# Substitutions in a minibinder against a Nocardia Zn-ribbon domain-containing OB-fold protein

The target was a Zn-ribbon domain-containing OB-fold protein from Nocardia.

Target sequence: MTDTTLLRPDAWQQDGPDRVRLLATRCGHCKHLIFPPAPSCPACWERDRLHIESLPKNGVLHSFTVVHTPGDGIAAPYAVGLIDYDGGVRICGRICGEAPLTAGMPMEAIPGSIREGEHALAGWMFRPVTNSLESS

Starting binder sequence: GNFLEDLLAALLAALEEEFREILEELEDEEGEDAEERRRRARAFLYSIISQLEQLLLLFYGPSIPEDERAVIDVTFKDNKITIRFRIVRIN

All structures, and whether each change helped or hurt binding, were predicted by computation and not checked by experiment.

## Aspartate 6 to glutamate and leucine 11 to asparagine

This candidate, altered twice in the binder's first helix, scored about level with the starting design, which remained the incumbent. Glu6 reached target Val67 and hydrogen-bonded to the His68 backbone, where the shorter aspartate had made no lasting contact. Asn11 stayed against target Leu82 and added a hydrogen bond to Ser63. The new bonds may only have repaid the cost of taking polar groups out of water.

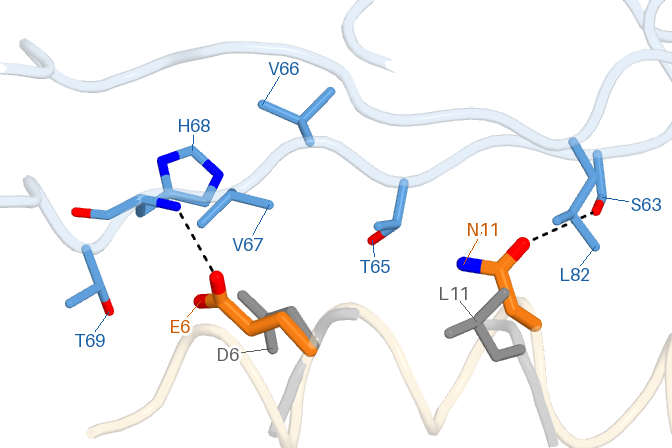
Aspartate 6 to glutamate and leucine 11 to asparagine near target Ser63, Val67, His68 and Leu82, with old side chains gray, new ones orange and target residues blue. In every panel, a dashed line is a polar contact in that particular model; a bond that most other predictions lack is treated as absent in the text.

## Alanine 14 to isoleucine and leucine 58 to arginine

The pair scored much like the incumbent and was not kept. In the first helix, Ile14 lay against target Phe64, Thr65 and Leu82, whereas alanine had only grazed that area. In the second, Arg58 preserved leucine's contacts with target Leu7, Leu121 and Arg115, its long aliphatic stem plausibly standing in for leucine. Binder Phe3, however, lost target Val67.

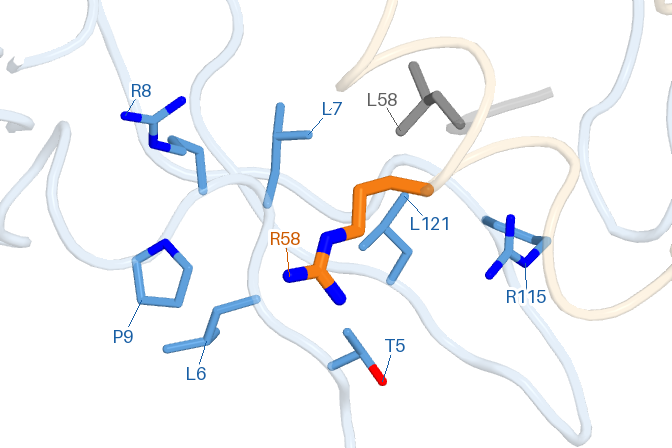
Leucine 58 to arginine, beside target Leu7, Arg115 and Leu121.

## Leucine 7 to asparagine and leucine 55 to methionine

These substitutions scored above the incumbent and were carried forward. In the first helix, Leu7 had rested on target Val80; Asn7 instead met Val67 and made hydrogen bonds with Thr65, His68 and Thr69, its amide suiting the exposed polar groups there. In the second helix, the longer Met55 kept target Cys92 and also covered Val80. Either substitution, or this division of labor, could explain the gain.

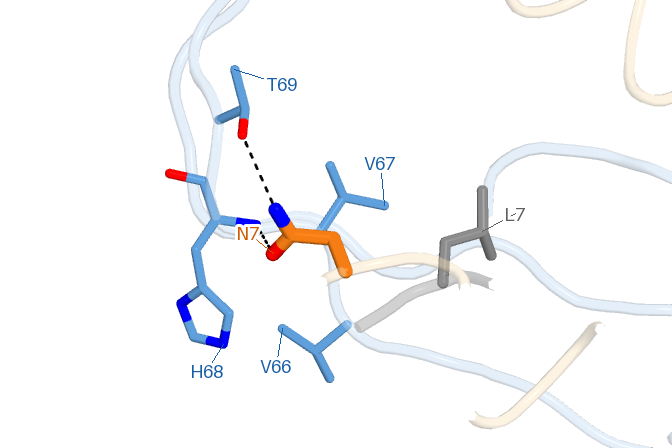
Leucine 7 to asparagine near target Val67, His68 and Thr69, with the old binder laid onto the new pose.

## Alanine 10 to proline and phenylalanine 59 to tryptophan

Together these were expected to help, and the candidate became the incumbent. Pro10, in the first helix, settled against target Thr65, which alanine had only brushed. Late in the second helix, Trp59 retained target Ile74 and Tyr78 and extended its larger ring to Val80 and Ile114, though a backbone hydrogen bond to Arg115 disappeared. Closer nonpolar contact may have contributed at either site.

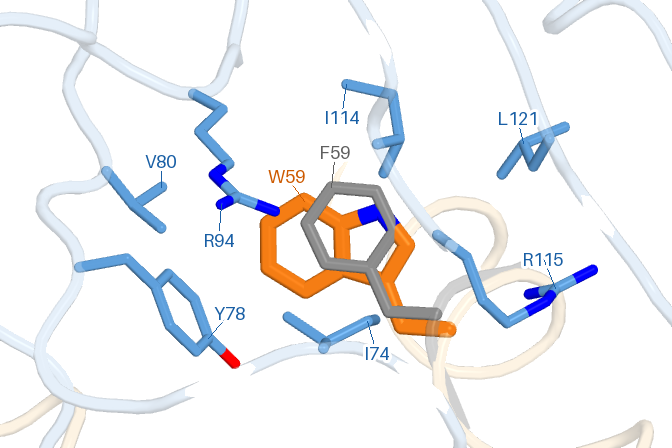
Phenylalanine 59 to tryptophan, among target Ile74, Tyr78, Val80 and Ile114.

## Proline 10 to aspartate and leucine 11 to valine

The candidate scored below the incumbent and was dropped. Asp10 still touched target Thr65, while Val11 kept Thr65 and Leu82 and added Val80. Nearby, binder Asn7 lost its backbone hydrogen bond to Thr65. Removing proline's constraint or introducing valine, a poor helix former, may have unsettled the first helix.

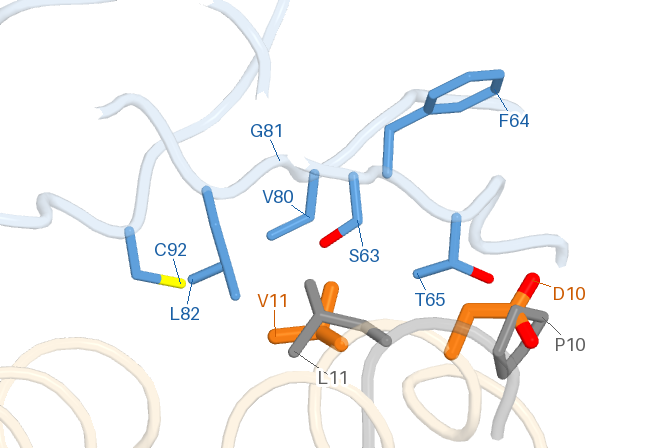
Proline 10 to aspartate and leucine 11 to valine, near target Thr65, Val80 and Leu82.

## Glutamine 51 to methionine and proline 62 to glutamine

This second-helix pair scored far below the incumbent, and the binder shifted on the target. Gln51 had lain against target Phe35 and hydrogen-bonded to the backbone of Arg90 and Cys92. Methionine touched the latter two but, lacking an amide, could not reproduce those bonds. Gln62 gave up proline's contacts with target Arg115 and His119 and only skimmed Asp72. Both losses were plausible causes.

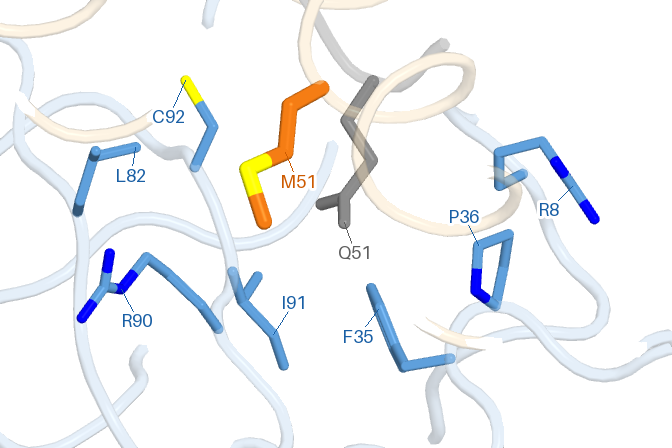
Glutamine 51 to methionine, beside target Phe35, Arg90 and Cys92.

## Leucine 8 to phenylalanine

The substitution was expected to make little difference and was not retained. From the first helix, leucine had only brushed target Thr65 and Val67, whereas the aromatic ring pressed against both and Val80. Neighboring binder Asn7 lost a hydrogen bond to the target's Thr69 backbone, possibly offsetting the added contact.

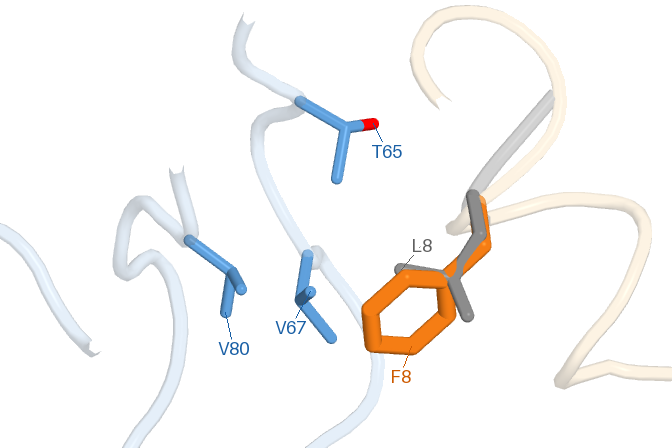
Leucine 8 to phenylalanine, facing target Thr65, Val67 and Val80.

## Tryptophan 59 to histidine

Histidine scored above tryptophan and was carried forward. The smaller, more polar ring gave up target Ile74, Val80 and Ile114 but stayed against Tyr78 and hydrogen-bonded to it. The binder also repositioned, bringing its Leu8 onto target Val80 and its Leu11 onto Gly81. The benefit may have come from this new seating as much as from the bond.

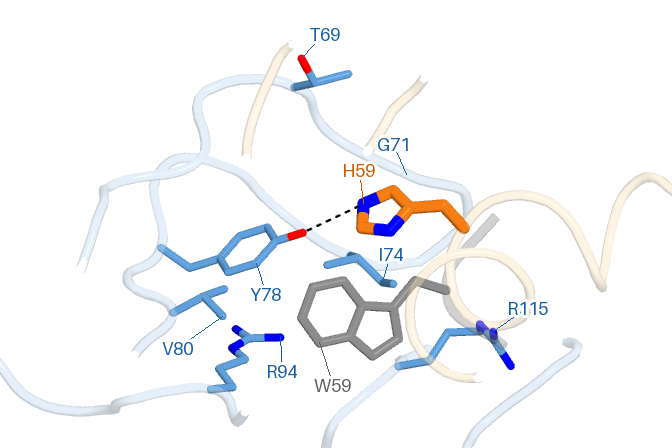
Tryptophan 59 to histidine, near target Ile74, Tyr78 and Val80.

## Tyrosine 60 to proline

This substitution was expected to hurt badly and was rejected. Tyr60, late in the second helix, had no persistent target contact, and proline gained one with Ile74. Further back along that helix, however, binder Ser47 and Gln51 lost their hydrogen bonds to the backbone of target Phe35 and Cys92, respectively. Proline cannot donate a helical hydrogen bond and may have distorted the helix.

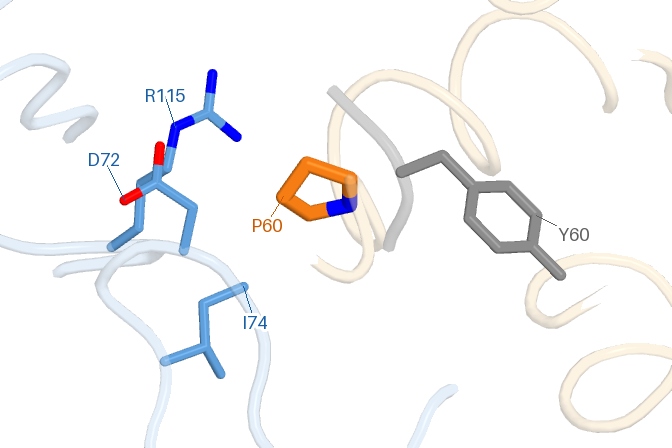
Tyrosine 60 to proline near target Asp72, Ile74 and Arg115, with the old binder laid onto the new pose.

## Leucine 58 to serine and tyrosine 60 to proline

The incumbent stayed, as this candidate scored below it. Ser58 kept the backbone hydrogen bond to target Arg115 but lost leucine's nonpolar contacts with Leu7 and Ile114. Pro60 touched Arg115, while binder Pro62 came away from both Arg115 and Asp72. The smaller side chain and a disturbed helix end could each have contributed.

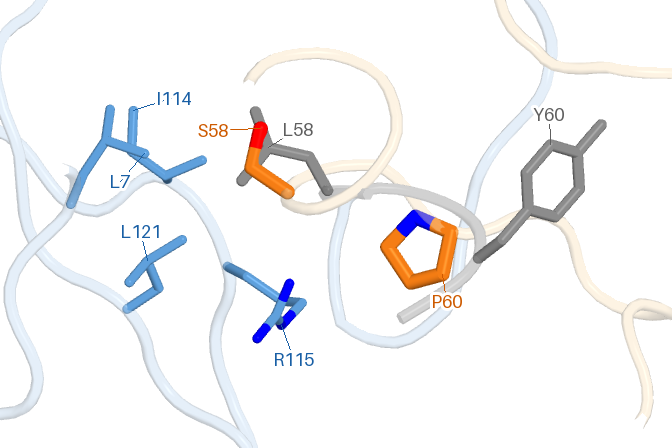
Leucine 58 to serine and tyrosine 60 to proline, near target Leu7, Ile114 and Arg115.

## Leucine 15 to isoleucine and tyrosine 60 to proline

Scoring below the incumbent, this pair was discarded. In the first helix, isoleucine, which branches closer to the backbone, scarcely reached the target Leu82 that leucine had rested on. Pro60 made no lasting contact, binder Leu58 lost its bond to target Arg115, and binder Pro62 again left Asp72 and Arg115. That pattern pointed once more to proline 60 disturbing its helix.

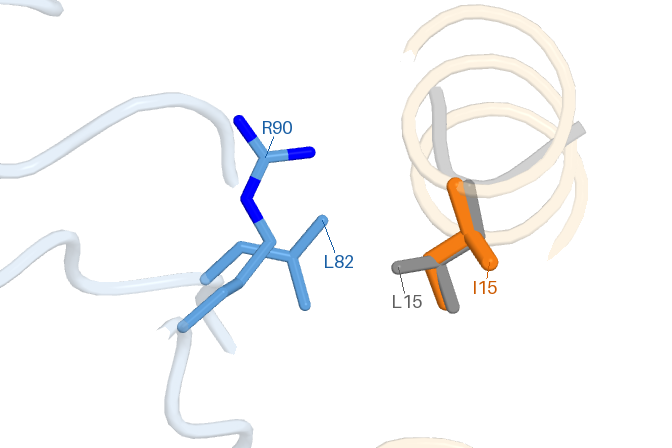
Leucine 15 to isoleucine, beside target Leu82 and Arg90.

## Arginine 39 to lysine and proline 62 to glycine

These second-helix substitutions were expected to hurt and were not kept. Lys39 preserved the positive charge and the contacts with target Ala43 and Cys44, but lost Cys30. Gly62, with no side chain, surrendered Asp72 and His119 and only grazed Arg115. Both sites thus covered less of the target, and glycine may also have loosened the helix end.

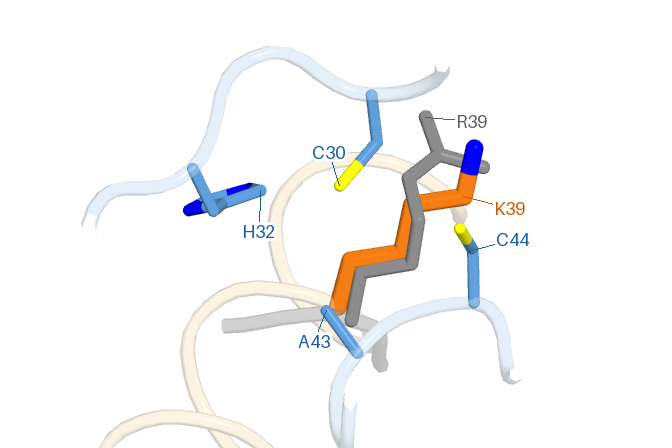
Arginine 39 to lysine, near target Cys30, Ala43 and Cys44.

## Glutamate 36 to phenylalanine and tyrosine 46 to arginine

The candidate scored about even with the incumbent, which was retained. In the second helix, Phe36 traded a hydrogen bond to target His32 for contact with Cys30 and Ala43. Tyr46 had lain across target Ile34, Pro36, Ala38 and Pro42 and bonded to the backbone of Pro36 and Pro37; arginine held none of this. New contacts from binder Phe36 and Arg39 might have compensated, but so mild an outcome was not well explained.

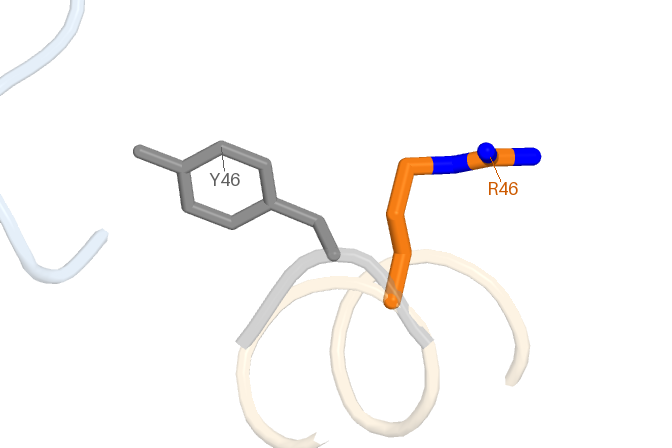
Tyrosine 46 to arginine, with the old binder laid onto the new pose and no target residue close enough to be drawn.

## Proline 10 to leucine

Leucine scored far below proline and was rejected. Both touched target Thr65, so the contacts did not explain the drop. Proline's ring restricts the backbone, and it may have held the first helix in a shape that neither leucine nor the earlier aspartate maintained.

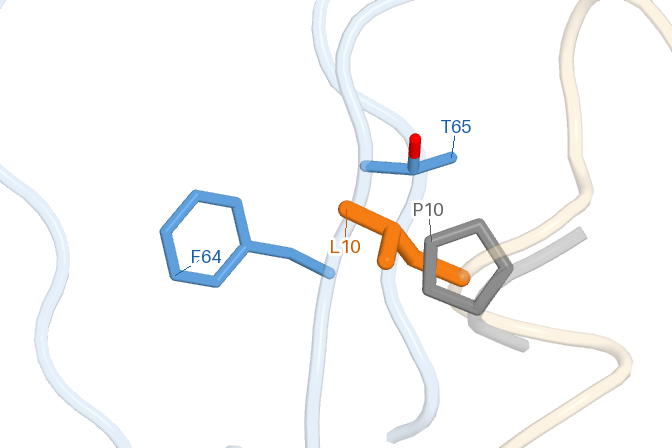
Proline 10 to leucine, beside target Phe64 and Thr65.

## Alanine 43 to proline and leucine 58 to methionine

This combination was expected to hurt, leaving the incumbent in place. Met58 reproduced leucine's contacts with target Leu7, Ile114 and Arg115. Binder Pro43 met target His32, Pro42 and Ala43 more closely than alanine had, but binder Glu36 lost its hydrogen bond to His32. Strain from a proline within the second helix was a plausible cause, though it was not tested alone.

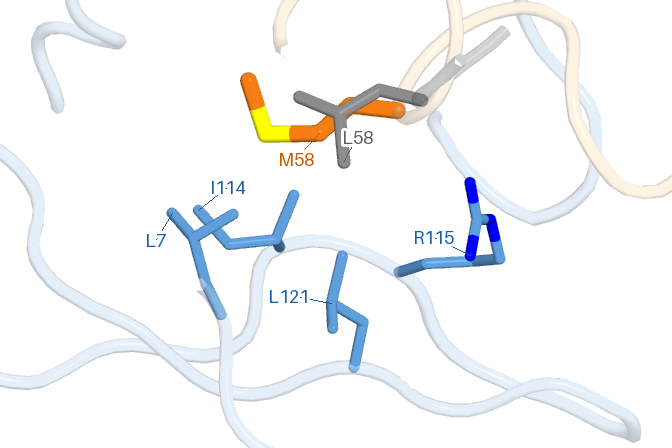
Leucine 58 to methionine, among target Leu7, Ile114 and Arg115.

## Leucine 58 to alanine and proline 62 to phenylalanine

The pair scored below the incumbent and was set aside. Like serine, Ala58 kept the backbone bond to target Arg115 but was too short to reach Leu7 and Ile114. Phe62 retained target Arg115 and His119 while losing Asp72. Reduced nonpolar contact at 58 or the loss of proline's rigidity at 62 could have been responsible.

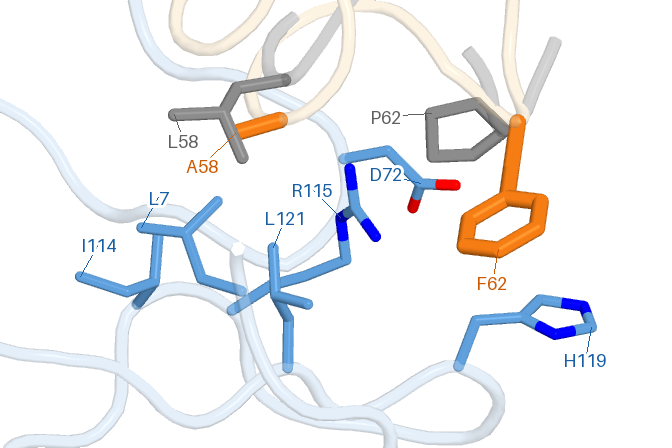
Leucine 58 to alanine and proline 62 to phenylalanine, near target Leu7, Asp72, Ile114, Arg115 and His119.

## Leucine 8 to phenylalanine with histidine at 59

On this incumbent, the substitution scored below leucine and was dropped. Leu8 already reached target Val80, so the ring added only Val67. Meanwhile binder Leu11 lost target Gly81, Leu58 exchanged Ile114 for Leu121, and His59 lost its bond to Tyr78. The extra bulk seemed to offer less here than in the earlier pose, while still displacing other contacts.

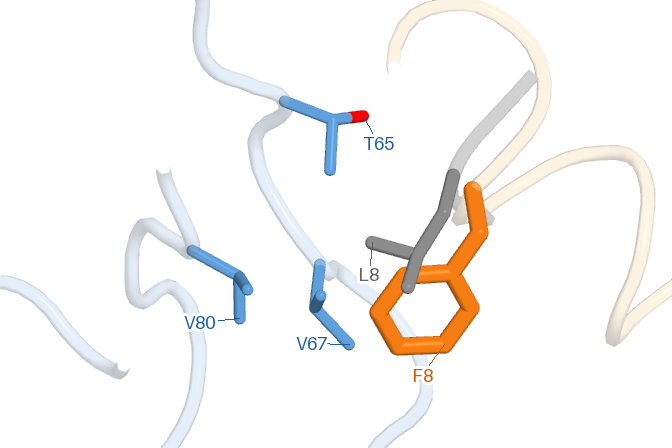
Leucine 8 to phenylalanine, near target Thr65, Val67 and Val80.

## Glutamine 54 to glycine and aspartate 67 to glycine

This candidate scored above the incumbent and replaced it. In the second helix, Gln54 had touched target Leu7 and hydrogen-bonded to Arg8. Glycine hardly reached Arg8, but binder Ser50 now bonded to it, perhaps because room had opened. Binder position 67, in a loop, had no persistent target contact before or after, so any effect there was probably indirect. Binder His59 lost its bond to target Tyr78, suggesting that bond was dispensable.

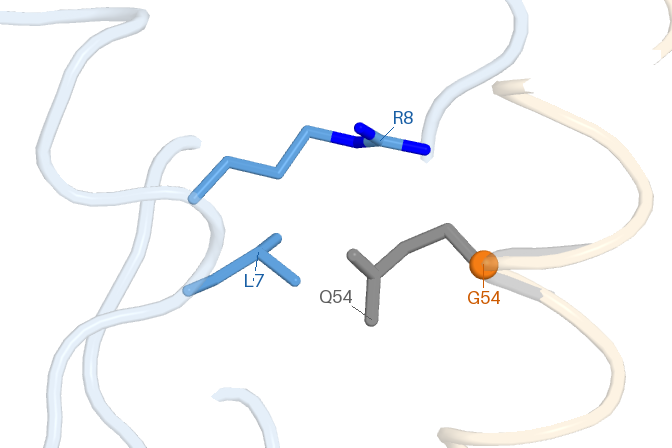
Glutamine 54 to glycine, beside target Leu7 and Arg8.

## What the predictions favored for this target

The best design carried Asn7, Pro10, Gly54, Met55, His59 and Gly67. It scored far above the start, and its interface was predicted with confidence.

Final binder sequence: GNFLEDNLAPLLAALEEEFREILEELEDEEGEDAEERRRRARAFLYSIISQLEGMLLLHYGPSIPEGERAVIDVTFKDNKITIRFRIVRIN

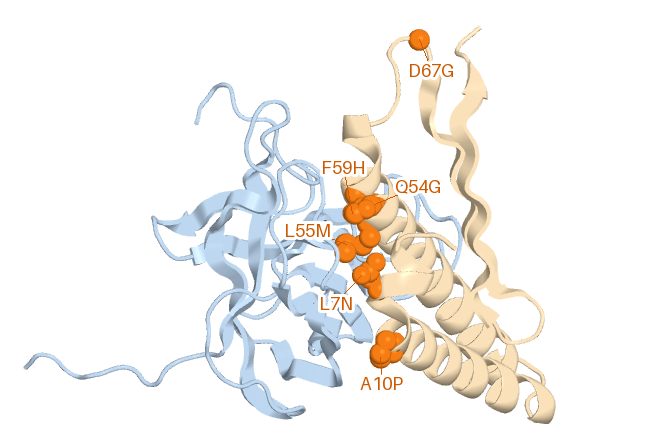
The final complex, with the target pale blue, the binder pale orange and side chains that differ from the start as orange spheres.

Along the first helix, the predictions favored leucines at 8, 11 and 15 over the target strands bearing Thr65, Val80 and Leu82, and a polar Asn7 bonding to target Thr69. Proline at 10 had the most direct support, since replacing it with leucine alone caused a large drop.

Along the second helix, they favored side chains able to hydrogen-bond to the target: Ser47 to the Phe35 backbone, Gln51 to the backbone of Arg90 and Cys92, and Ser50 to Arg8. Binder Arg39, Arg42 and Tyr46 covered the target from Cys30 to Trp45, although Tyr46 was replaceable in one pairing. Near the helix end, the preference was for a side chain long enough for nonpolar contact at 58, histidine over tryptophan at 59, and proline at 62 against target Asp72, Arg115 and His119. The evidence for 51, 58 and 62 came only from paired substitutions.

The predictions argued against proline at 60, and less certainly at 43, against removing the prolines at 10 and 62, and against aromatic bulk at 8. Added contact was often not expected to help when existing contacts elsewhere gave way.